# Mutations at the interface of a minibinder and a PemK family protein

Target, a PemK family protein from Cyanophyceae (possibly a single domain): MKLKKGNIVLAEFPFTDLSQKKLRPALVLWASSTIDEITICFISSQNVTSLSLDEFALNASDPEFYSTGLRVSSKVRVTRIVTLEQRLIVRRLGELGNF

Starting design, an 81-residue minibinder: GEEEEEYDADDDDDDEEEESRNREAIREALKILLGFSERMLPRLKKKLKKNPSPKLKKMIKSLEEEKERLKKMLKELYENQ

Predicted starting complex, target first:
């Protein structure tokens, strides 16, 4: 799976007990071509009507929402940045805007 | 690359590099979101004109406010350097 900036993905995030893993949607900011790493910021469906300064809404009624692959209204948390091994990206859901 | 000395890997330069990279990452996220907003607004306004709705009016107003916030944050990230 080839990932690039603007893709929306499901990323694996382990719980504390490690017997369960949580899949979280995320926006790809860039993917390394030389090492197996990807930099993302998280997307949340919690409290989408109450946005912090660093949060931006993606509404299900937006014309391009279909292209994101998200199932419910969500928010992008632009300061919640993580660099992960690309193997932790389970699936590409879609993209935010066309290139 | 090989990393043999743990103390060298924990230098302050690494912390400064991560902070700079985070600012660039935030800038990229804001640019992506701004582009999305700029493409959606004309389509929503066209939809409102064809089929007026209080709900759609609120969505457009909210998106316009979000777009202005995105532009302000991008400008501040560039100017406060």

The site comprised nonpolar target strand residues, including Leu27, Leu29, Phe56, Leu58, Val76 and Ile81, and nearby loop residues such as Lys5, Asp62, Glu64, Val78 and Leu96. The binder met it with two helices. All structures and mutational effects were computed by prediction, not measured. Each mutant was built from and compared with the working design, the best obtained up to that point. Mutations always refer to the binder.

## Helix 1 and the target's strands

E24Q, in helix 1, was predicted to be harmless. Glu24 had only grazed target Trp30, and glutamine found no lasting partner, suggesting that this peripheral charge contributed little.

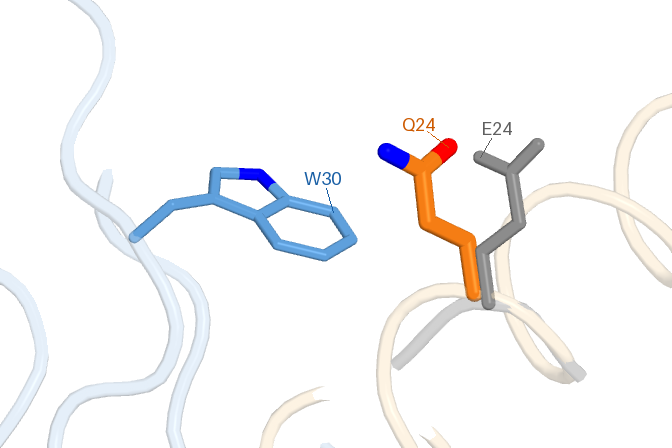
E24Q beside target Trp30, with the old side chain gray, the new one orange and target residues blue. Each close-up shows one of several predicted models, with close polar atoms joined by dashes; a bond that most other predictions lack is treated as absent in the text.

The pair F36A (helix 1) and L70F (helix 2) was predicted to be severely damaging. Phe36 had rested against target Leu58, Glu64 and Leu96, and Leu70 against target Phe56, but the mutant could not be placed reliably. Either the lost ring at 36 or the added bulk at 70 could have been responsible.

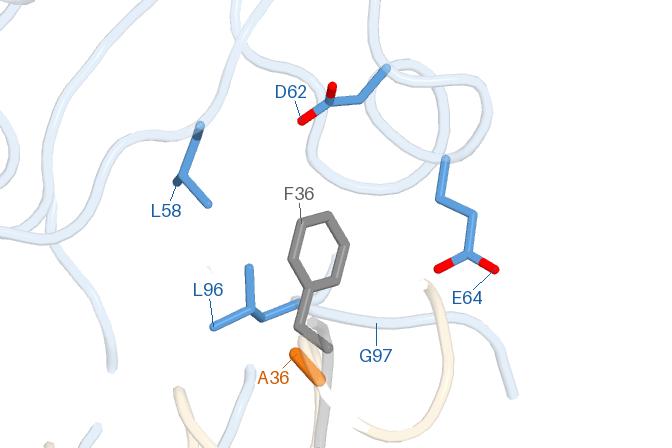
F36A with target Leu58, Asp62, Glu64 and Leu96.

With E28D in helix 1, predicted binding was essentially unchanged. The shorter acid kept the salt bridge to target Lys5 but no longer touched target Trp30, a contact that therefore seemed dispensable.

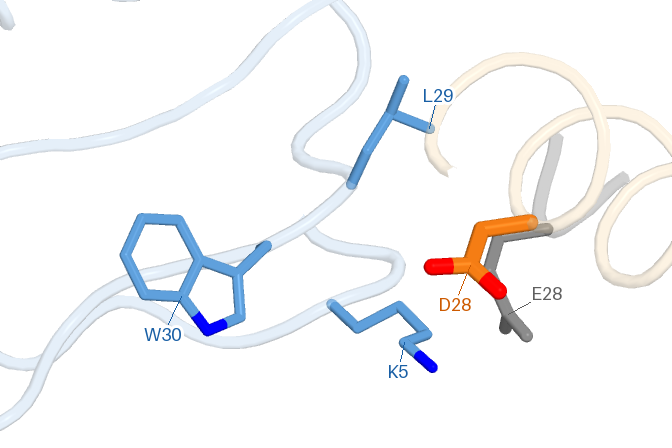
E28D with target Lys5, Leu29 and Trp30.

Combining I26Q and F36K in helix 1 was predicted to be tolerated. Position 26 exchanged target Val78 and Thr79 for Ile81. Lys36 still lay against target Leu58 and Leu96, as its long hydrocarbon stem allows, and formed a salt bridge with target Asp62. That bridge may have offset losses in helix 2, where a shifted pose parted Met59 from target Ser61 and broke Glu66's hydrogen bond to target Ala57.

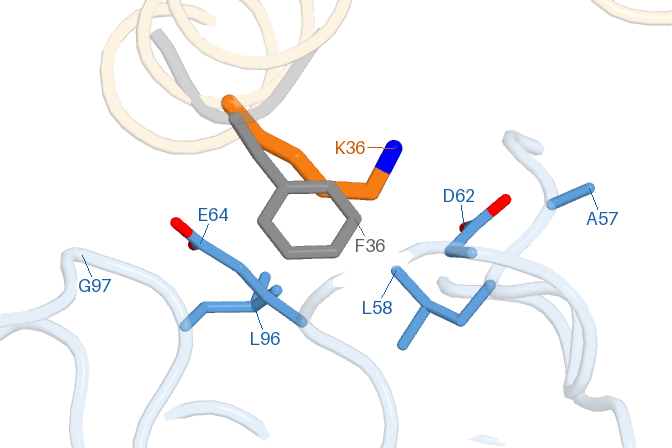
F36K with target Leu58, Asp62, Glu64 and Leu96.

A25M with L33Y, also in helix 1, performed on a par with the working design in silico. Met25 added target Leu29 and Thr39 to alanine's partners, Trp30 and Ile81. Tyr33 kept target Phe56, traded Val76 and Leu96 for Ala57 and Leu58, and hydrogen-bonded to the Ala57 backbone. There appeared to be room for larger residues, without net benefit.

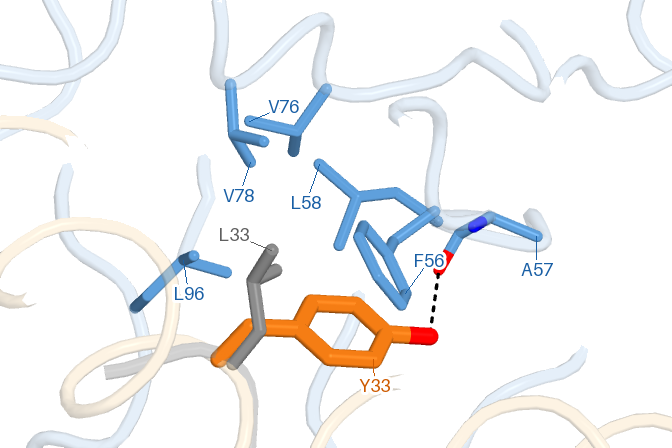
L33Y with target Phe56, Ala57, Leu58, Val76 and Leu96.

L33E made predicted binding much weaker. Leu33 had sat among target Phe56, Val76 and Leu96, and no dependable complex emerged with glutamate. Since tyrosine had been accommodated, the likely problem was burying a charge among nonpolar side chains.

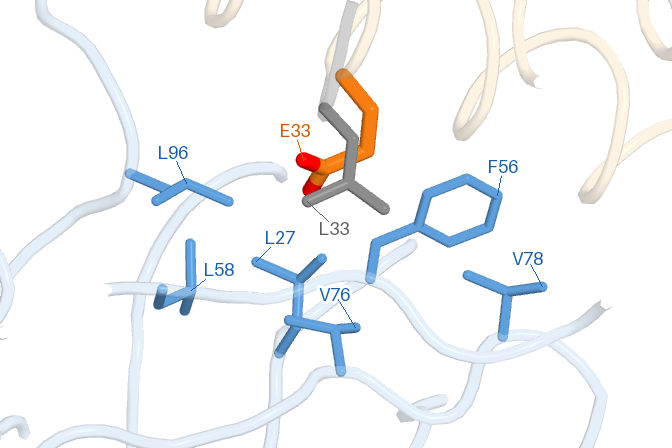
L33E, overlaid on the working design's pose, with target Phe56, Val76 and Leu96.

The helix 1 mutant carrying F36G and R39K underperformed badly in silico. Gly36 made no sustained target contact, and Lys39 lay against target Phe99 in place of arginine's salt bridge to Glu64. The binder shifted, losing contacts at Ile26, Ile32 and Met40. Glycine removes packing and tends to destabilize helices, a plausible cause, although the mutations were not separated. The starting sequence remained the working design.

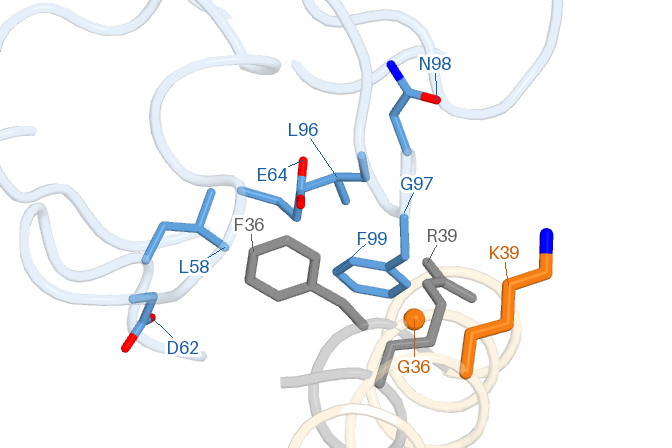
F36G and R39K with target Leu58, Glu64, Leu96 and Phe99.

## The Phe56 strand and the flanks of helix 1

E66Q, in helix 2, outperformed the working design in silico and was carried forward. Like glutamate, glutamine lay against target Phe56 and Ala57 and hydrogen-bonded to the Ala57 backbone, while binder Arg69 gained a backbone hydrogen bond to target Ser52. The similar contacts explained little, but a neutral amide may be easier to bury here than a carboxylate.

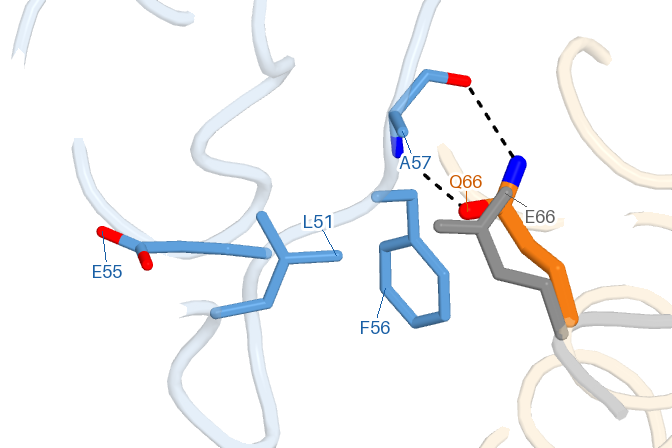
E66Q with target Glu55, Phe56 and Ala57.

Together, R21L and I32K in helix 1 were predicted to be very harmful, leaving no credible binding pose. Arg21 had lacked a stable target partner, whereas Ile32 had nestled against target Lys5, Leu27 and Leu96. A charge in that largely nonpolar spot was the more obvious suspect, though this mutant could not establish it.

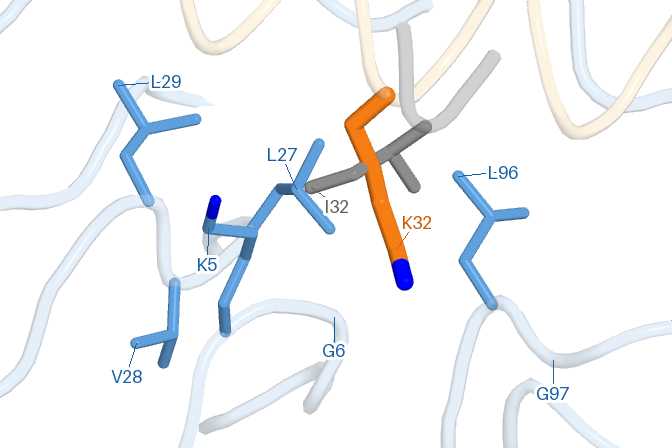
I32K with target Lys5, Leu27 and Leu96.

Predicted binding was stronger with N22F and R43K in helix 1, and both entered the working design. Asn22 had merely brushed target Ile81, while phenylalanine settled against Thr79 and Ile81. Lys43 preserved arginine's salt bridge to target Glu64. The added nonpolar packing offered a reasonable explanation, but neither mutation was tested alone.

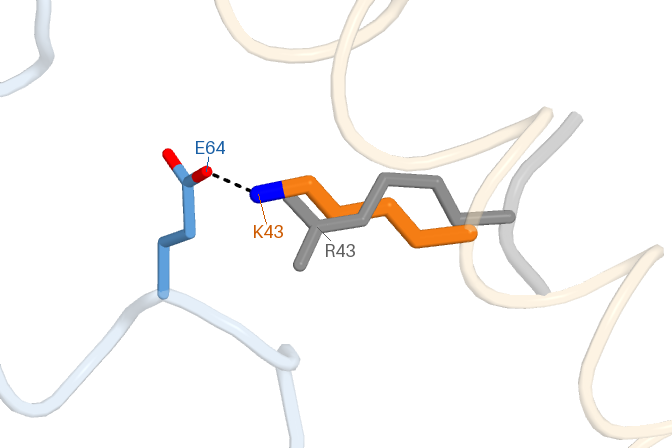
R43K with target Glu64.

R69N, in helix 2, was predicted to be damaging. Arg69 had hydrogen-bonded to the backbone of target Ser52, Leu53 and Glu55 and leaned on Phe56. Asparagine, probably too short to span this stretch, kept only the Leu53 bond. Binder Leu30 and Met73 also came away from target Phe56, although binder Phe36 and Ser37 met it.

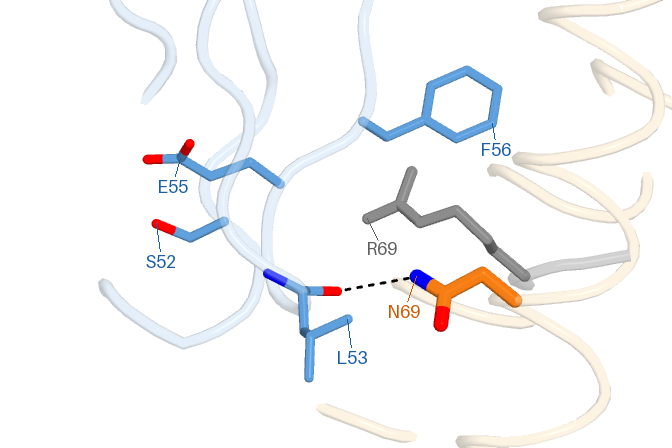
R69N with target Ser52, Leu53, Glu55 and Phe56.

I32K by itself underperformed in silico. Lysine stayed near target Lys5 and Gly6 but gave up isoleucine's contacts with Leu27, Leu96 and Phe99, consistent with a preference for a nonpolar residue. The penalty was milder than alongside R21L, but the working design had since changed, so the difference could not be assigned to R21L.

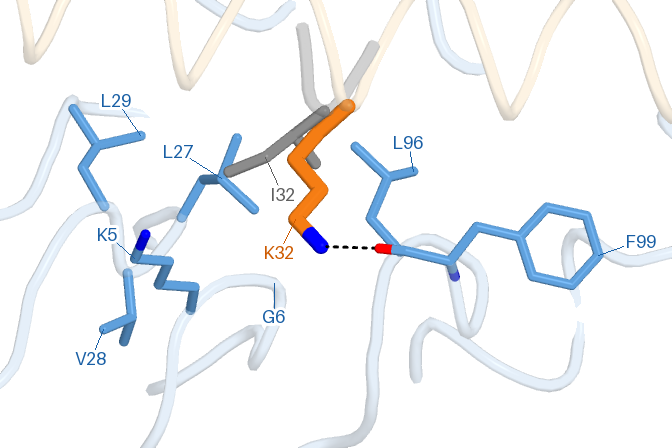
I32K with target Lys5, Gly6, Leu27, Leu96 and Phe99.

For Q66P in helix 2, predicted binding was far weaker. Proline touched target Phe56 but lost the packing and backbone hydrogen bond at Ala57, and binder Arg69 lost its bond to target Leu53. Proline lacks a polar side chain and may also have distorted the helix.

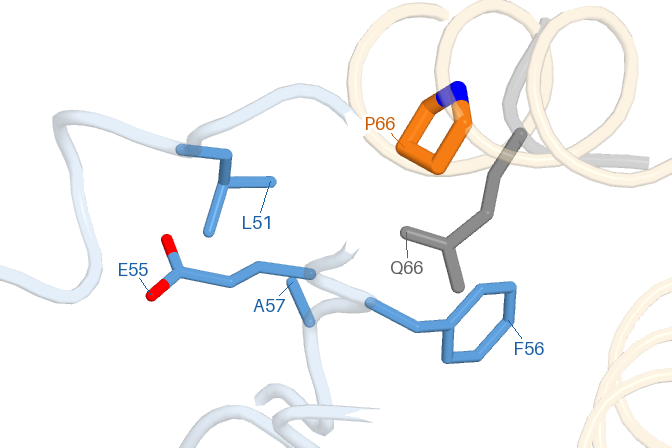
Q66P with target Glu55, Phe56 and Ala57.

## Around target Glu64 and Leu96

R39T, in helix 1, was predicted to be tolerated but was not adopted. Arg39 had formed a salt bridge with target Glu64 and a hydrogen bond to the Leu96 backbone, whereas threonine scarcely reached Glu64 and Asn98. These polar links evidently added little, perhaps because binder Lys43 also paired with target Glu64.

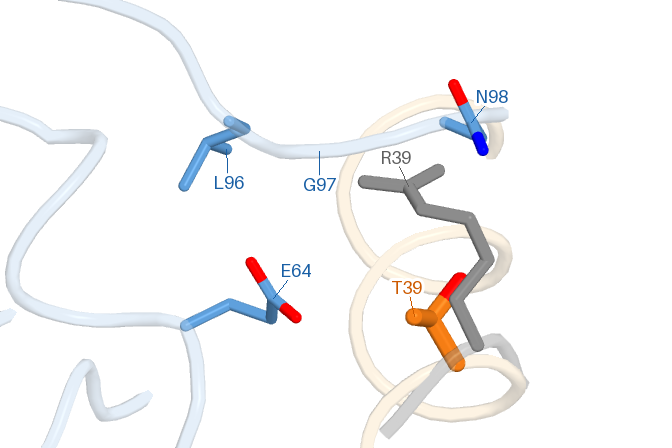
R39T with target Glu64, Leu96 and Asn98.

F36W was predicted to be advantageous and joined the working design. Tryptophan retained target Leu58, Glu64 and Leu96, extended to Asp62, Phe65 and Thr68, and hydrogen-bonded to Asp62. The larger ring probably filled this pocket better, while its NH supplied a donor that phenylalanine lacks. The gain came despite the loss of binder Arg39's salt bridge to target Glu64.

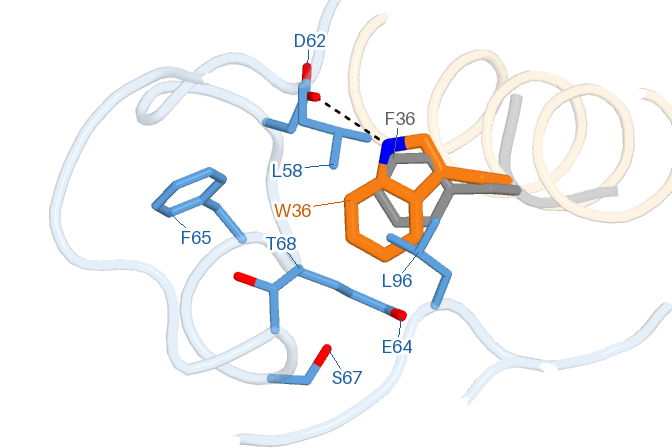
F36W with target Leu58, Asp62, Glu64, Phe65, Thr68 and Leu96.

## Near target Leu29 and Leu53

A29D (helix 1) with R69K (helix 2) was predicted to be harmful. Asp29 kept alanine's neighbors, target Leu29 and Val78, and added Cys41. Lys69 maintained arginine's backbone hydrogen bonds and Phe56 packing, and also bonded to the target Ser52 backbone. With those contacts preserved, the charge buried at 29 seemed the likelier cause, though it was not isolated.

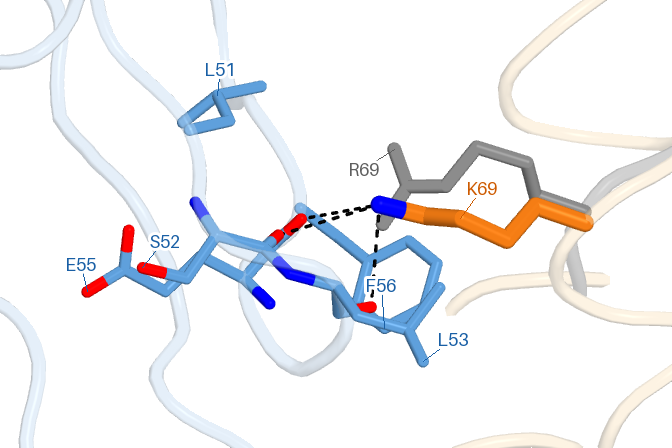
R69K with target Ser52, Leu53, Glu55 and Phe56.

A25H (helix 1) with P54E (helix 2) left predicted binding about the same. His25 touched target Thr39 instead of Ile81, and neither residue at 54 engaged the target consistently. Position 25 again appeared permissive.

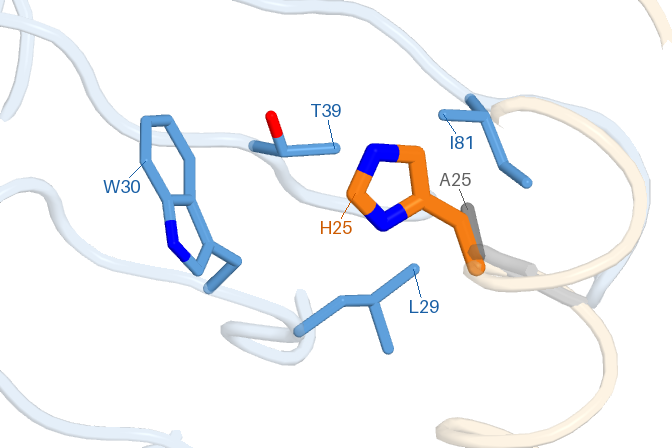
A25H with target Leu29, Trp30, Thr39 and Ile81.

## The complex and the target's preferences

The best design carried N22F, F36W, R43K and E66Q. It far outperformed the starting design in silico, and its interface was predicted with confidence.

Final sequence: GEEEEEYDADDDDDDEEEESRFREAIREALKILLGWSERMLPKLKKKLKKNPSPKLKKMIKSLEEQKERLKKMLKELYENQ

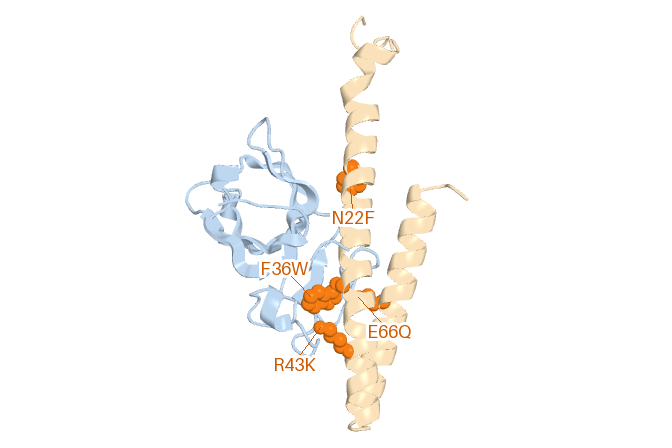
The whole final complex, with the target pale blue, the binder pale orange and side chains that differ from the start as orange spheres.

The predictions favored a largely nonpolar face on helix 1: isoleucine at 32 against target Leu27 and Leu96, leucine or tyrosine at 33 against target Phe56, and a large residue at 36. Tryptophan did best there, combining packing with a hydrogen bond to target Asp62. Phe22, over target Thr79 and Ile81, and Lys43, beside target Glu64, were favored as a pair.

On helix 2, the predictions favored polar side chains able to reach the target backbone: glutamine at 66 for Ala57, and a long donor such as arginine at 69 for Leu53 and Glu55. Binder Leu30, Leu70 and Met73 covered target Phe56 but were not probed individually. Binder positions 24, 25, 28 and 39 accepted substitutions without appreciable predicted gain or loss.

The predictions argued against lysine at 32, glutamate at 33, proline at 66 and a short residue at 69. On the less certain evidence of paired mutations, they also disfavored aspartate at 29 and alanine or glycine at 36.